Client: What surface of the target does this nanobody cover?

Consultant: A mostly helical patch, with adjoining loops, on a VapC family toxin from a Brevundimonas type II toxin-antitoxin system. The structures and changes in binding discussed here are all predicted, not measured.

Client: The target sequence is: MTGYVIDASVFIAGLVEEDQTQTARALLIDAEVSGAVAPGHVLLEVMNGLLMKERRGFIDRAYREEALNRFLGYGLRLDTARQPGAAHRRTMDLADRHGLTVYDAAYLELAQREGLVLGSLDKALRRAALALGVDIAPR

The starting nanobody is: DVQLVESGGGLVQPGGSLRLSCAASESILLFFFLAWYRQGPGEQRELVAVIFNDGSTNYADSVKGRFTISRDNAKNMVYLLMSNLRPEDTAVYYCNRSKNAPWGQGTQVTVSS

Computed backbone of the complex, before any changes:
């Protein structure tokens, strides 16, 4: 399988102008070409990130709504087929070993399980991925 | 249910220019980006140019400096101005919001002397 696991940090940077916007957008273009997947909770993380950007005054309500619509229109496959069991235990183990939240560890577990590149701007998550031999983007 | 219709293709000599058009049935402000793709004979479809909602752009290395993507939000149009065309630019050109969205008919560009 080819493609990327993309976390909320990349989407927020691509949707709201900041220092890493160009880097995030380049990654989102590459993921458009090769495939983009994320755990289902990415939806809530992006929604919350946009809400916080508005509340802190970085964007207004109209921009927030447009950004959310743009996110929802991006061709992202959600990893939703789950039985309670091994994947959840792997996620907890990764979180414990690498000092991550279980929410962050779920991205890493998905990337490892599917053999995909992890797309993230989060330093702790990127460091954990490299320790496991999971390729990261951007480099 | 958004319809994207490509037009403006044709036969042109090497070094020539063409402008392709992409007409959207809904506001193009709804999309994170719109892009031009192309598929040459016997080749896979490739991304050529991207324009984001704020007007920022990205280009494949093979077309940088020769192609310009632009948008007209009021008319719901996206354009691809192709200059200094080469035989290797021969392809069917498609406009789309994602490779996973339905493809239109495309518009044929043929560069031949």
């Amino acid at each position: 399988m080819t493609g990327y696991v993309i976390d909320a940090s990349v989407f927020i940077a691509g949707l709201v102008e900041e220092d890493q916007t160009q880097t995030a957008r380049a990654l989102l273009i590459d993921a458009e070409v090769s495939g983009a997947v994320a755990p289902g909770h990415v939806l809530l993380e992006v929604m919350n990130g946009l809400l916080m950007k508005e509340r802190r005054g970085f964007i207004d309500r109209a921009y927030r709504e447009e950004a959310l619509n743009r996110f929802l229109g991006y061709g992202l496959r959600l990893d939703t087929a789950r039985q309670p069991g091994a994947a959840h235990r792997r996620t907890m183990d990764l979180a414990d070993r690498h000092g991550l939240t279980v929410y962050d560890a779920a991205y890493l577990e998905l990337a490892q399980r599917e053999g995909l590149v992890l797309g993230s701007l989060d330093k702790a998550l990127r460091r954990a991925a490299l320790a496991l031999g999971v390729d990261i983007a951007p480099r | 249910d958004v319809q994207l219709v490509e037009s403006g293709g044709g036969l042109v000599q090497p070094g020539g220019s063409l402008r392709l058009s992409c007409a959207a049935s809904e506001s193009i402000l709804l999309f994170f980006f719109l892009a031009w793709y192309r598929q040459g004979p016997g080749e896979q479809r490739e991304l050529v140019a991207v324009i984001f909602n704020d007007g920022s752009t990205n280009y494949a290395d093979s077309v940088k400096g020769r192609f310009t993507i632009s948008r007209d939000n009021a008319k719901n149009m996206v354009y691809l101005l192709m200059s200094n065309l080469r035989p290797e630019d021969t392809a069917v050109y498609y406009c789309n919001r994602s490779k996973n969205a339905p493809w239109g008919q495309g518009t044929q560009v043929t560069v031949s002397s």

Numbering runs sequentially along each chain, without an antibody scheme. How would R to I at position 97 and S to Q at 98, in the binder's CDR3, change the interaction?

Consultant: They are predicted to weaken it greatly. Binder R97 only grazes target G73, while S98 hydrogen-bonds to target E32. The variant has no reliable pose, so neither mutation can be singled out. The starting design remains the template, the best so far, on which each step builds.

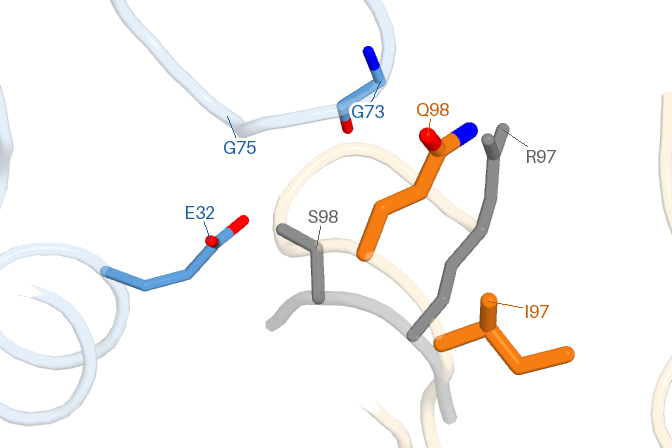
R to I at 97 and S to Q at 98 near target E32, G73 and G75, with old side chains gray, new ones orange and target residues blue. Throughout, dashed lines are the polar contacts of just the one model drawn; only those that persist from model to model count as bonds in the text.

Client: Are F to D at position 32, in CDR1, and N to H at 53, in CDR2, favourable?

Consultant: No, the prediction is strongly unfavourable. Binder F32 lies against target G14, L15, L28 and R70, and binder N53 also meets that arginine. No dependable complex emerges, plausibly because a charge suits this largely nonpolar patch poorly.

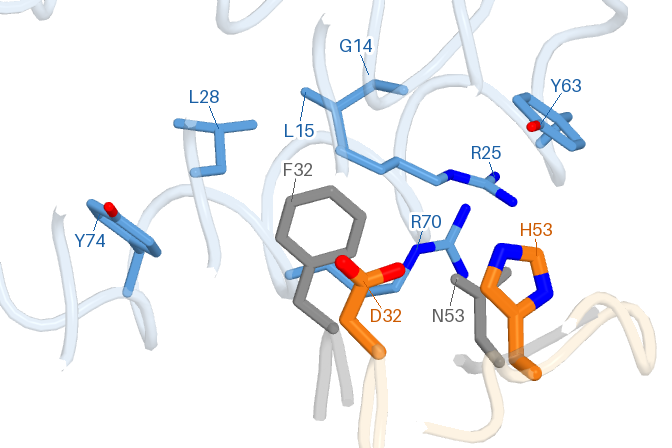
F to D at 32 and N to H at 53 near target G14, L15, L28 and R70.

Client: How would N to D at position 53 and N to Q at 100, in CDR3, change engagement?

Consultant: Predicted engagement falls sharply. In the template, N53 rests on target R70 and N100 skims target E32 and G75. The variant's placement is uncertain, and those contacts don't explain the loss.

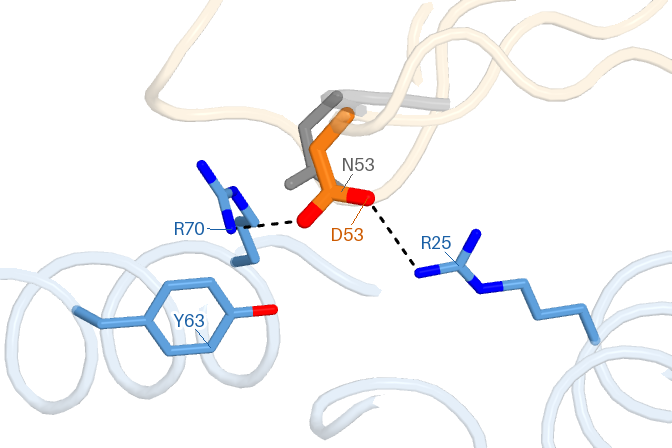
N to D at 53 near target R25, Y63 and R70.

Client: What would F to L at position 52, N to Q at 53 and S to P at 98 do to the interaction?

Consultant: They are expected to weaken it severely, leaving no convincing pose. The ring of F52, in CDR2, covers target R25 and I29. Leucine offers less surface, and proline lacks the hydroxyl that bonds to target E32, but any of the three mutations could be responsible.

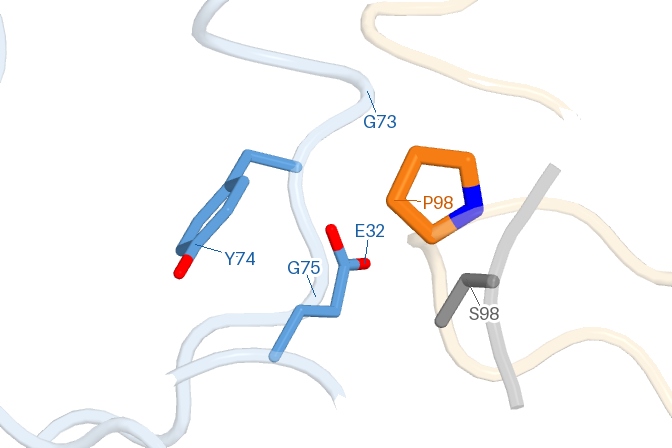
S to P at 98 near target E32, G73, Y74 and G75.

Client: Is L to N at position 30, in CDR1, with S to V at 56, in CDR2, a favourable change?

Consultant: Yes, it is predicted to be favourable, and both mutations enter the template. Position 30 brushes target N69 and R70 before and after. Valine trades serine's hydrogen bond to target R25 for light contact with target Q22 and R25. Binder F32 gains packing on that arginine, while K99 loses its packing on target V33. These shifts don't clearly explain the gain.

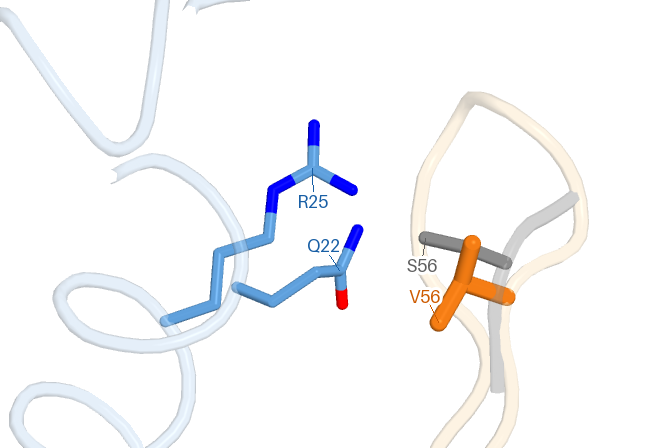
S to V at 56 near target Q22 and R25.

Client: How does engagement respond to F to K at position 32 and V to T at 56?

Consultant: It is predicted to weaken greatly, with no settled pose. Binder V56 is peripheral, whereas F32 nestles among target G14, L15, R25, L28 and R70. Both charges have now fared badly there, suggesting a need for a hydrophobic side chain, though neither comes alone.

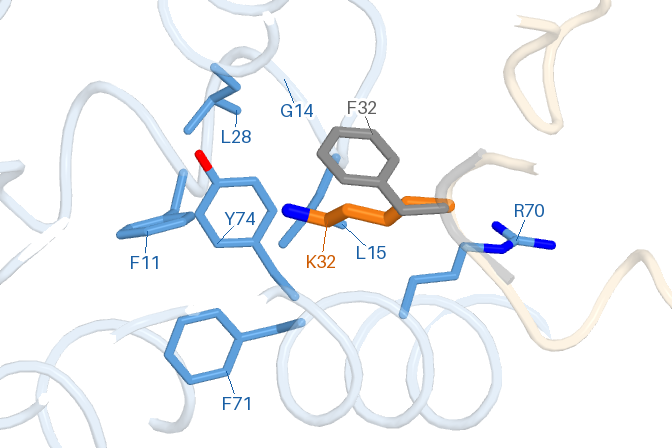
F to K at 32, laid onto the template's pose, near target F11, L15, L28 and R70.

Client: How would N to D at position 53, S to T at 98 and N to S at 100 alter the interaction?

Consultant: The modelled interaction is much weaker. That is despite new salt bridges from binder D53 to target R25 and R70. Binder T98 leans on target Y74 and G75 instead of bonding to E32, position 100 stays marginal, and binder F32 loses its packing on target R25. The losses may outweigh the salt bridges.

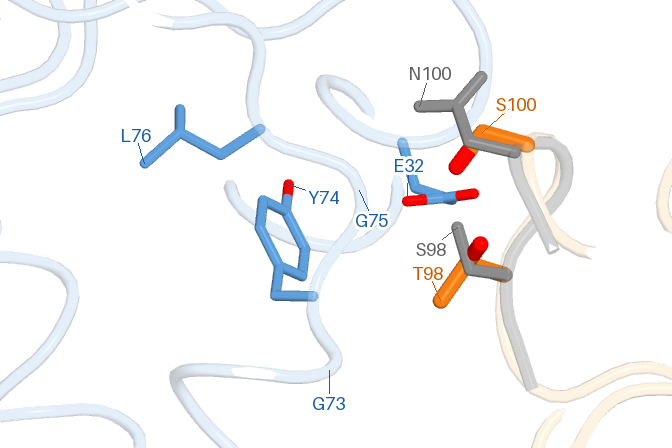
S to T at 98 and N to S at 100 near target E32, Y74, G75 and L76.

Client: Would F to H at position 31, in CDR1, and F to L at 52 favour binding?

Consultant: No, they are computed to be very unfavourable, and the binder cannot be placed reliably. Its F31 hardly reaches target R70, so losing the F52 ring over target R25 and I29 seems the likelier cause.

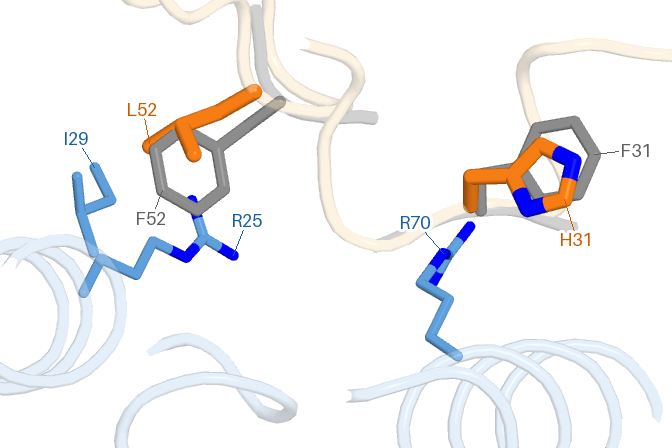
F to H at 31 and F to L at 52 near target R25, I29 and R70.

Client: What happens to engagement with L to F at position 29, F to L at 31 and S to T at 98?

Consultant: It drops steeply in the prediction, with no trustworthy pose. L29, in CDR1, hydrogen-bonds through its backbone to target R70, which binder F31 only grazes. Threonine at 98 again accompanies a large loss, but the CDR1 mutations could contribute.

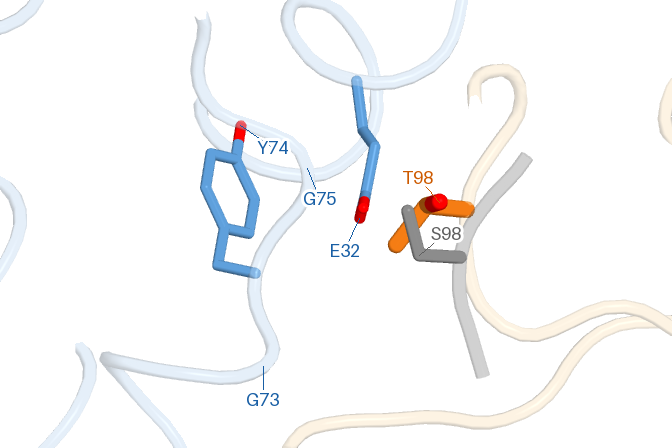
S to T at 98 near target E32, G73, Y74 and G75.

Client: How would V to Y at position 56 and N to R at 58, both in CDR2, change the interaction?

Consultant: They likely wouldn't change it, by the prediction, so the template stays. Tyrosine packs against target Q22 and R25, which valine only brushes. Arginine keeps asparagine's contact with target I29, and adds a salt bridge to target D30, packing on target A26 and a hydrogen bond to its backbone. Binder F32 loses its packing on target R25. Extra contacts need not mean improvement.

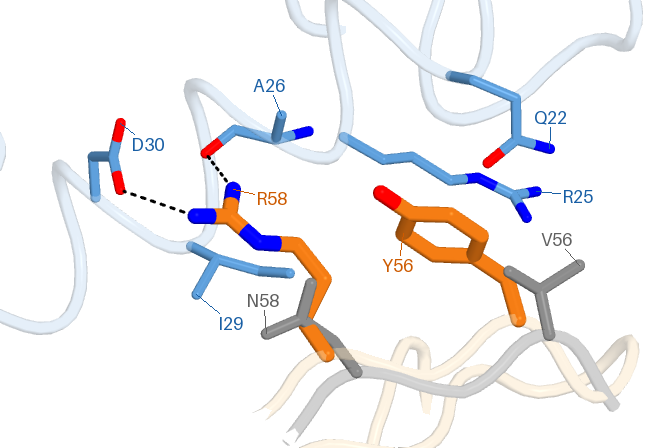
V to Y at 56 and N to R at 58 near target Q22, R25, A26, I29 and D30.

Client: Are N to F at position 58 and K to R at 99, in CDR3, favourable?

Consultant: Yes, the prediction favours them, and both join the template. Binder F58 spreads over target R25, A26 and I29, where asparagine meets only I29. Binder R99 keeps lysine's packing and backbone bond to target E32, but loses the bonds to the backbone of target E32 and V33. Binder F32 also loses its packing on target R25. Added nonpolar contact at 58 may explain the gain, though it isn't isolated.

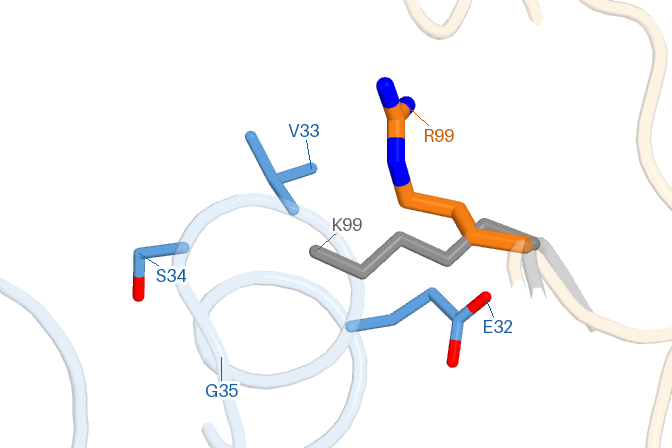
K to R at 99 near target E32, V33, S34 and G35.

Client: How would F to L at position 33 and L to M at 34, in CDR1, plus N to S at 53 affect engagement?

Consultant: They weaken predicted engagement. Binder F33 presses on target E32 and Y74, which leucine scarcely reaches, and position 34 makes no steady contact either way. Binder S53 keeps the packing on target R70 and adds a hydrogen bond. Binder F32 gains target Y74, and R99 bonds to the backbone of target E32 and V33. Losing the ring probably outweighs these gains.

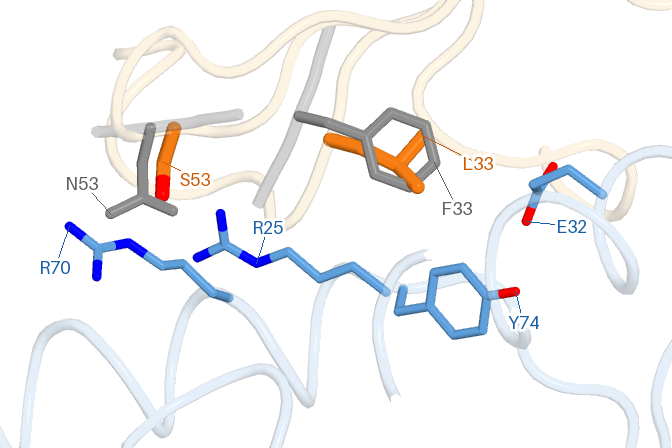
F to L at 33 and N to S at 53 near target R25, E32, R70 and Y74.

Client: What would F to W at position 31 and S to D at 98 do to the interaction?

Consultant: They are expected to weaken it greatly. Either ring at 31 only skims target R70. Binder S98 by now lightly touches target E32, G73 and G75. Aspartate packs on that G75 and brings negative charge close to target E32, so repulsion is a reasonable inference.

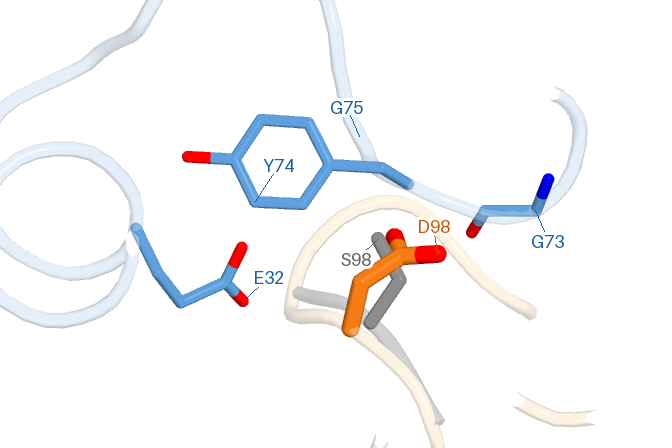
S to D at 98 near target E32, G73, Y74 and G75.

Client: Is D to E at position 54, in CDR2, with R to L at 99 favourable?

Consultant: No, it is modelled as highly unfavourable, with no credible pose. Binder D54 forms a salt bridge with target R25 while lying near target E17, so a longer acid may fit poorly. Leucine also removes the positive charge of binder R99 beside target E32. Either could matter.

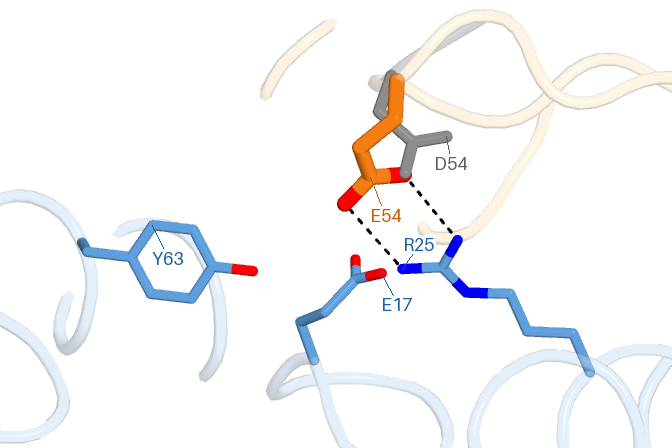
D to E at 54 near target E17, R25 and Y63.

Client: How would L to S at position 29, F to W at 52 and N to S at 53 change engagement?

Consultant: They strengthen predicted engagement, and this step becomes the template. Binder W52 reaches target L28 as well as R25 and I29. Binder S29 keeps the backbone bond to target R70, and S53 keeps the packing on it. Binder F32 gains target Y74, and R99 bonds to the backbone of target E32 and V33, while V50 loses target I29 and F58 loses target A26. The larger ring is a plausible cause, given leucine's poor showing there, but the serines may contribute.

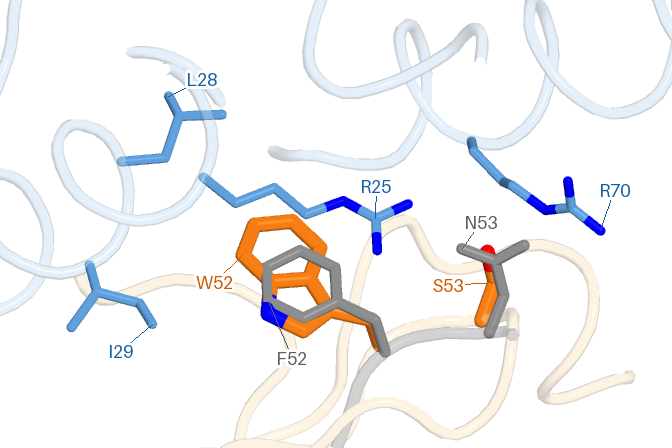
F to W at 52 and N to S at 53 near target R25, L28, I29 and R70.

Client: How would N to D at position 30 and F to V at 33 change the interaction?

Consultant: They are predicted to weaken it greatly, leaving the pose unresolved. Binder N30 only brushes target N69 and R70, whereas F33 sits against target E32 and Y74. As with leucine, the missing ring is the likelier explanation.

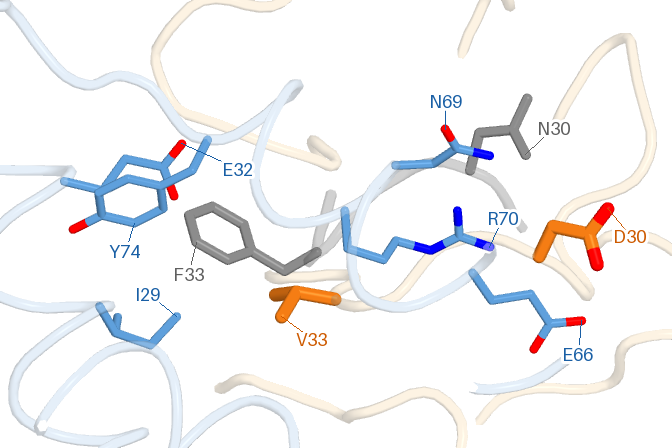
N to D at 30 and F to V at 33 near target E32, N69, R70 and Y74.

Client: Which design comes out best overall?

Consultant: The current template, predicted to bind far better than the start. It carries S29, N30, W52, S53, V56, F58 and R99, and reads: DVQLVESGGGLVQPGGSLRLSCAASESISNFFFLAWYRQGPGEQRELVAVIWSDGVTFYADSVKGRFTISRDNAKNMVYLLMSNLRPEDTAVYYCNRSRNAPWGQGTQVTVSS

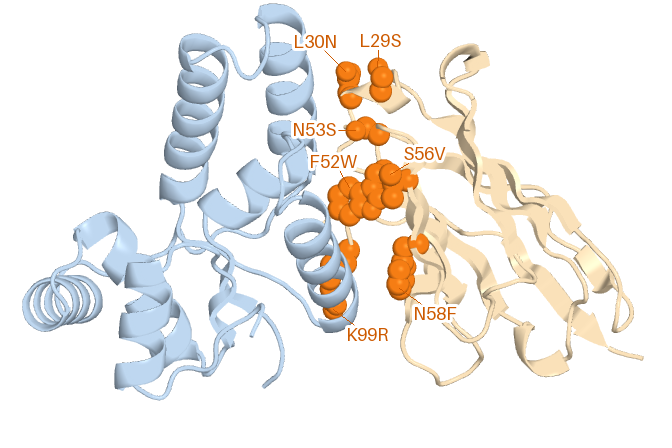
The whole final complex, with the target pale blue, the binder pale orange and side chains that differ from the start as orange spheres.

Client: What does this target want from a binder?

Consultant: The predictions favour an aromatic core: binder F32 on target G14, L15, L28, R70 and Y74; F33 on target E32 and Y74; W52 on target R25, L28 and I29; and F58 on target I29. Framework L47 covers target V33.

Around that core they favour polar partners: binder D54 for target R25, framework Y37 and CDR3 R99 for target E32, and the S29 backbone and small S53 for target R70. Binder S98 and N100 bond to the backbone of target Y74 and G75, respectively.

They disfavour charge at binder position 32, aliphatic replacements for the rings at 33 and 52, and every replacement tried for S98, as well as D, H or Q at 53, and E54 paired with L99. Every step combines mutations, so each single-position preference remains an inference.